Scientist: The target is UPF0102 protein Dshi_2830 from Dinoroseobacter shibae.

Target sequence: MTIAVQTRDLSPLARARQARGTRAMLSGAAAEARVERAYRDRGCDVLATRWRGSGGEVDLIVRRGDLLVFVEVKSSASYTRAIESLSLAQLTRIQNTALEFLDRSPDLAGLEMRFDLAVVEGSGRFRVLANITM

Starting nanobody, with both chains numbered sequentially: AVQLQASGGGFVQPGGSLRLSCAASGFTFSDSIMGWFRQAPGKEREFVSYIIGGNGITYYEDSVKGRFTISRDNSKNTVYLQMNSLRAEDTATYYCAAQLPSEDVDDIKDYWGQGTQVTVSS

Predicted complex (target, then binder):
């Protein structure tokens, strides 16, 4: 399945730039919106975007049934570079921030948790590595 | 087709060492998260370690930290688990696993090898 980069109403020059695709990087907000749509298209309810705890931020939190998914969003020239940009400190902060979110959301206690990495590449390609903390 | 072949298991006394290897084929090795899991008889499969990307970011289950080291060699498409200071409770079948990216949030691409037996006994 190929997910096209969503375009806004743009000038002819801006549309030409987007047609070249592989040279442009989406802004962080644009990449996050693209990722949010991918999860909504699969039946997930968005619980929060850019949820900020005391020690960190989670880009997207979604729910589908008994599954709660915390999503880190990367906009990167390539999937390989996005993977290489992850750090143990970042993964730890995301996990701790997720626990803080659950502390403040008792109605979500007992759900299974999953952590995903979602990448929007310079080519416009969307790729996800699900369950990255196993 | 994705293939993962784990090897290097065996019989060792407590305090001993073993090095497990997992040779991979059928996918772009540098795009994967590689990991080791283990399963003792009558128990659920449990996480041991994984290594992310080509830069070697690693994560370990608490009971193996400081004793086990995961590493990878991208030129050989191989991931390793160096196991030192082995204890009886490390006895298990050790499985190599790979996680690959997908274009679909519902498509979890996890692949497993057949495993290699590690027995730690006097």

All structures and binding outcomes here are computational predictions, not measurements.

What happens with the binder substitutions I33Y and I57H?

Colleague: The pair is inferior by the score, so the starting design stays. Binder I33 in CDR1 rests against target L129 and I132, and binder I57 in CDR2 against target L86, S87 and L88. More polar rings may suit these largely hydrophobic patches poorly, but the variant cannot be placed reliably.

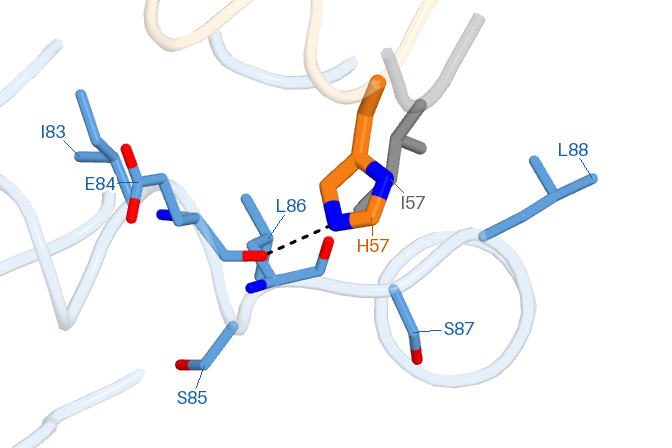
I57H is shown near target residues I83 through L88, with the old side chain gray, the new one orange and target residues blue. These views use one predicted model apiece and draw its polar contacts as dashes; only those that persist from model to model count as bonds in the text.

Scientist: What about I57R with V105E?

Colleague: That is far inferior by the score, and neither is kept. Binder V105 in CDR3 originally nestles against target Y39, R42 and F126. Both substitutions put charge where a hydrophobic side chain was packing, but the new pose is too uncertain to blame either.

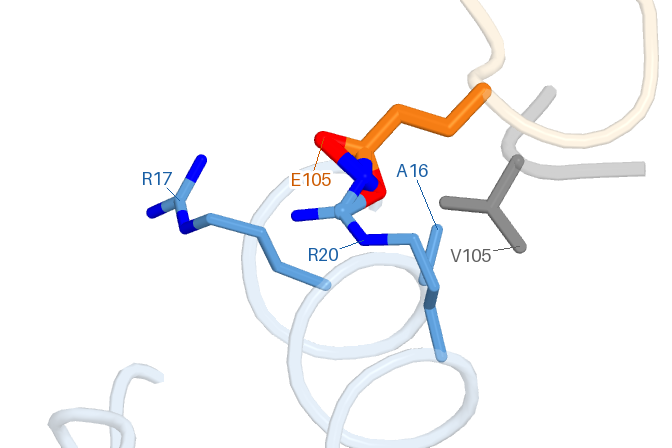
V105E is shown with target A16, R17 and R20, with the old binder overlaid on the new pose.

Scientist: How do D31E and S102T fare?

Colleague: They are slightly superior by the score and enter the running best. In CDR1, the longer glutamate keeps the contacts with target Y79 and trades a hydrogen bond to target T80 for a salt bridge with target R127. In CDR3, threonine preserves the backbone hydrogen bond with target V128 and adds packing there, plausibly through its extra methyl. Either could account for the gain.

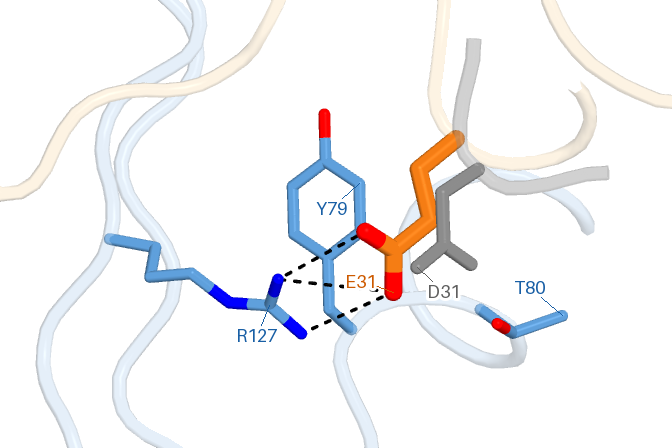
D31E is shown with target Y79, T80 and R127.

Scientist: And E31F together with I57L?

Colleague: By the score, this round is inferior to the running best, so both are dropped. Phenylalanine still meets target Y79 but cannot form the salt bridge with target R127. Leucine retains target S87 and L88 while losing L86 and L91. These losses may outweigh the new contacts between binder Y59 and target Q95.

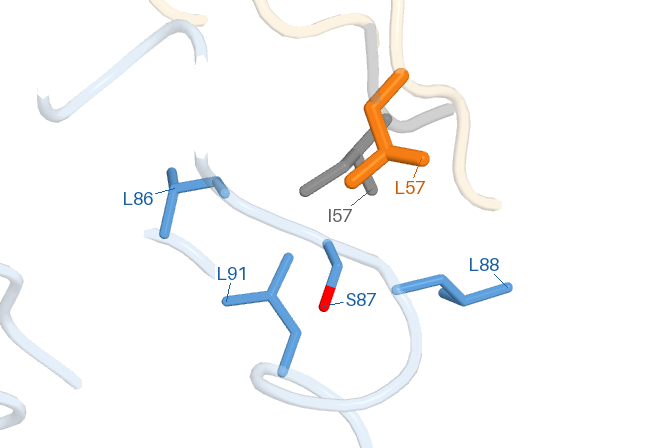
I57L is shown with target L86, S87, L88 and L91.

Scientist: What comes of Q99L and T102Y?

Colleague: They prove inferior by the score and are discarded. In CDR3, leucine extends its packing to target I132 and M134, but lacks glutamine's hydrogen bond to the target A130 backbone. Tyrosine adds contact with that same alanine, while binder I57 loses target S87 and L88. Extra hydrophobic contact may not repay these losses, though the substitutions cannot be judged separately.

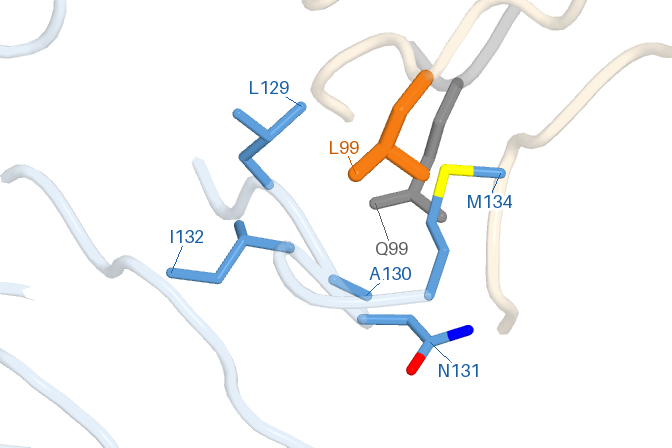
Q99L is shown with target L129, A130, N131, I132 and M134.

Scientist: How does D106W do alone?

Colleague: It is about level by the score, and the running best keeps aspartate. This CDR3 residue gives up a salt bridge with target R64. In exchange, tryptophan lies against target C44, R64, L67 and R114 and hydrogen-bonds to the target R42 backbone. Broad packing seems able to stand in for charge pairing here.

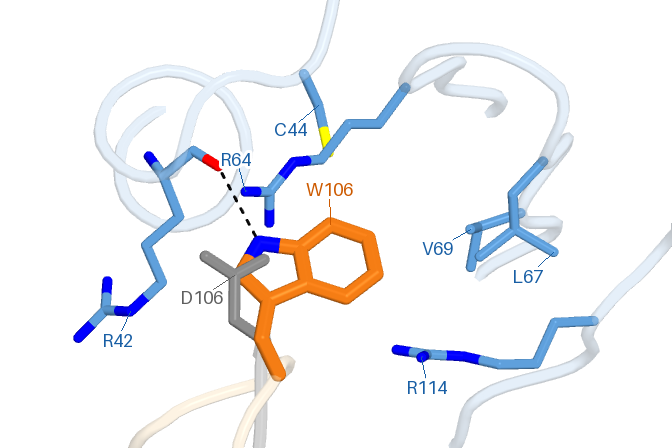
D106W is shown with target R42, C44, R64, L67 and R114.

Scientist: And Q99R?

Colleague: That design is far superior by the score and becomes the running best. Glutamine touches target L129 and A130 and bonds to the latter's backbone; arginine instead hydrogen-bonds to the backbone of target N131. Its long side chain may present a better-placed donor to a backbone carbonyl. Binder S30 also gains a hydrogen bond with target T80. The gain belongs to this substitution, although the contacts hardly explain its size.

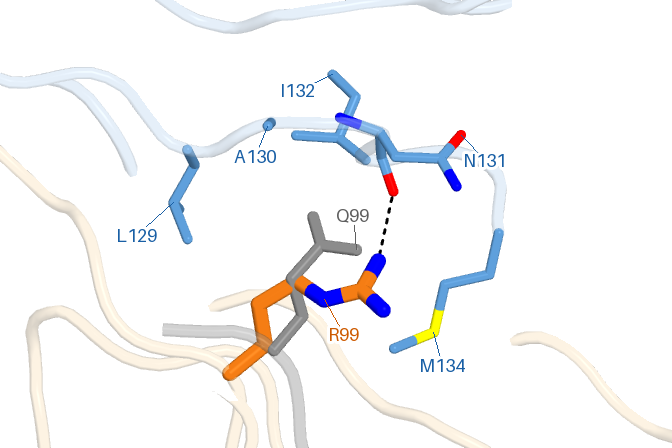
Q99R is shown with target L129, A130, N131, I132 and M134.

Scientist: What does the neighbouring L100M do?

Colleague: The score is essentially unchanged, so leucine stays for this round. Either side chain at this CDR3 position only grazes target V128 and L129, which may be why exchanging similar hydrophobic residues matters little.

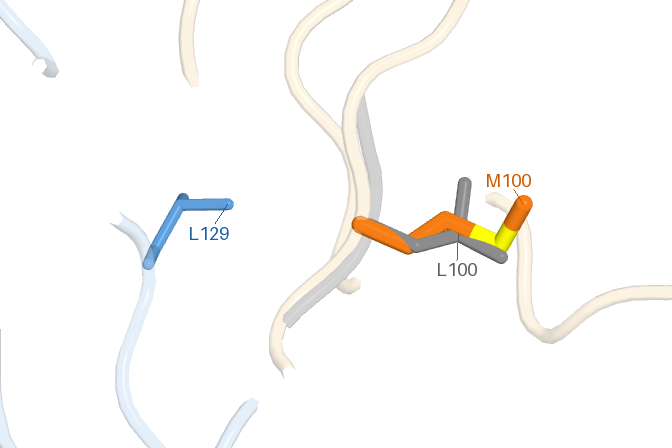
L100M is shown beside target L129.

Scientist: How about R99S with V105E?

Colleague: Far inferior by the score, this pair is set aside. Serine is probably too short to reproduce arginine's bond to target N131, and glutamate replaces a valine lying against target Y39, R42, F126 and V128. With no dependable pose, the cause remains unresolved.

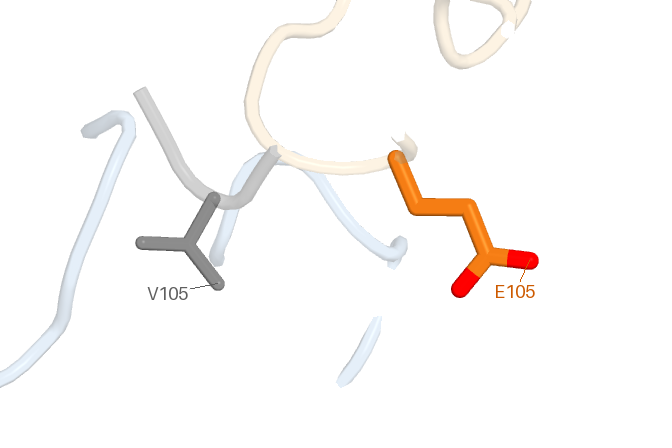
V105E is shown with the old binder overlaid on the new pose and no target residue near enough to draw.

Scientist: What follows from E31N and Y50L?

Colleague: The result is inferior by the score, leaving the running best intact. Asparagine removes a negative charge near target E121 and bonds to target T80, but forfeits the salt bridge with target R127. In CDR2, leucine still touches target T133 and M134 but cannot make tyrosine's hydrogen bonds to the target backbone at I132 and T133. Either polar loss could matter, as could binder S30 losing target T80.

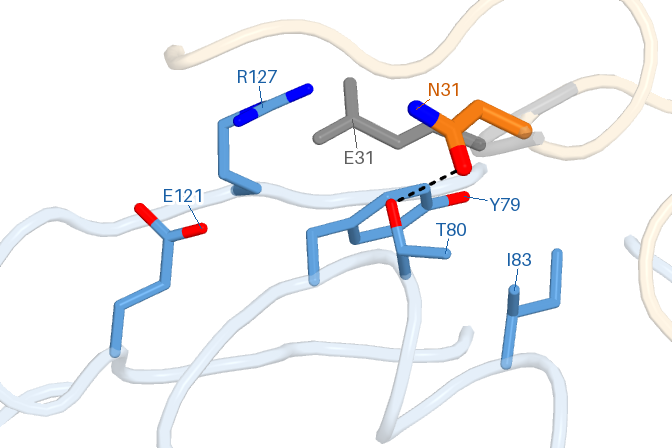
E31N is shown with target Y79, T80, I83, E121 and R127.

Scientist: And L100M combined with I108A?

Colleague: This combination is superior by the score, and both carry forward. Methionine remains at the edge of the interface, while alanine, also in CDR3, keeps isoleucine's contact with target A130. The loop's other contacts shift: binder V105 and D106 gain backbone hydrogen bonds to target R64 and R114, respectively, and binder D107 gains a salt bridge with target R114. Binder D104 loses its salt bridge with target R42, and binder V105 sheds some packing. Since L100M alone changes little, the smaller alanine may let the loop resettle, perhaps with methionine's help.

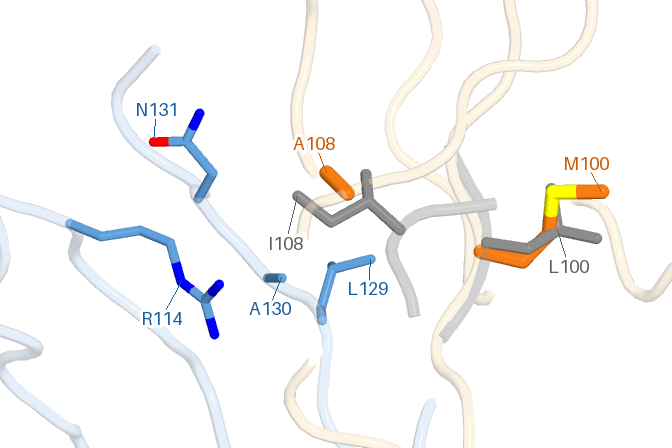
I108A and L100M are shown with target R114, L129, A130 and N131.

Scientist: What about V105I with the reversal A108I?

Colleague: The score rates that inferior, so valine and alanine remain. Binder I105 adds contact with target V128, and binder I108 with target R114. However, backbone hydrogen bonds disappear between binder E103 and target R42, binder position 105 and target R64, and binder D106 and target R114. Added bulk at either position may hold the loop away from those arginines.

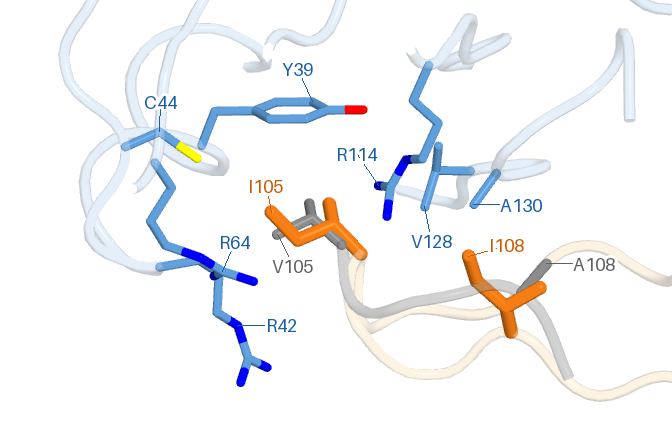
V105I and A108I are shown with target Y39, R42, R64, R114, V128 and A130.

Scientist: How does D104Q compare?

Colleague: It roughly ties by the score and is not adopted. The CDR3 aspartate only brushes target R42 and V128, whereas glutamine hydrogen-bonds to that arginine. Other hydrogen bonds come and go, including the loss of binder V105's to target R64, so the changes may cancel.

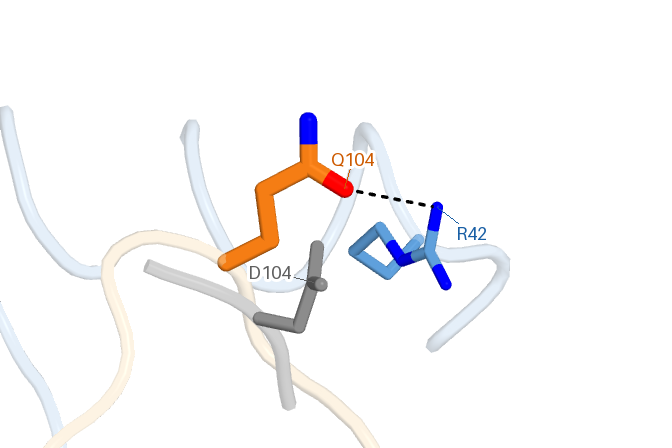
D104Q is shown beside target R42.

Scientist: And V105E with D106Q?

Colleague: They come out about even by the score, and the running best stands. Glutamate replaces valine's backbone hydrogen bonds with salt bridges to target R42 and R64, while still touching target Y39. Glutamine turns aspartate's salt bridge with target R64 into a hydrogen bond. In effect, the negative charge moves one residue along the loop. Glutamate is therefore tolerated here, and its earlier poor showings may reflect the accompanying substitutions or a different loop context.

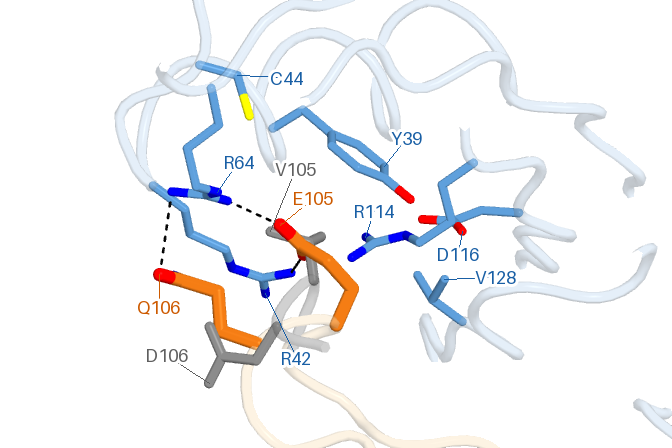
V105E and D106Q are shown with target Y39, R42, R64, R114 and V128.

Scientist: Which design is best overall?

Colleague: The one carrying D31E, Q99R, L100M, S102T and I108A. It is far superior to the start by the score, and its interface is predicted with confidence.

Final sequence: AVQLQASGGGFVQPGGSLRLSCAASGFTFSESIMGWFRQAPGKEREFVSYIIGGNGITYYEDSVKGRFTISRDNSKNTVYLQMNSLRAEDTATYYCAARMPTEDVDDAKDYWGQGTQVTVSS

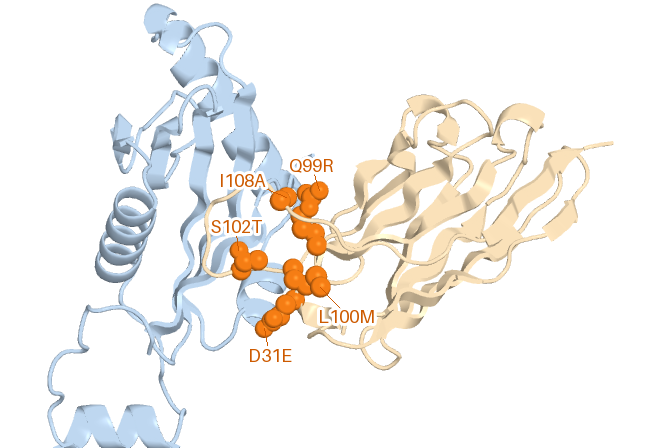
The whole final complex is shown with the target pale blue, the binder pale orange and side chains that differ from the start as orange spheres.

Scientist: What does this target want from a binder?

Colleague: The predictions favor a CDR3 that hydrogen-bonds to the target's backbone. Arginine at binder position 99, reaching target N131, has the clearest support, while binder T102 pairs backbone to backbone with target V128. They also favor acidic side chains facing the target's arginines: binder E31 at target R127, binder E103 at target R125, and binder D106 and D107 around target R64 and R114. A small residue at binder position 108 appears to help.

Around these, the modelled interface relies on binder I33, I57 and Y50 for packing, with the tyrosine also bonding to the target's C-terminal backbone. Those preferences are less certain because they come from paired substitutions. Binder F37, F47, I52 and P101 add hydrophobic contacts but are untested, and binder positions 100, 104 and 106 tolerate the replacements tried.

The predictions argue against trading hydrogen bonds or salt bridges for hydrophobic contact at binder positions 31, 50 and 99, replacing binder I57, or enlarging binder positions 105 and 108 together. More packing alone does not ensure stronger predicted binding.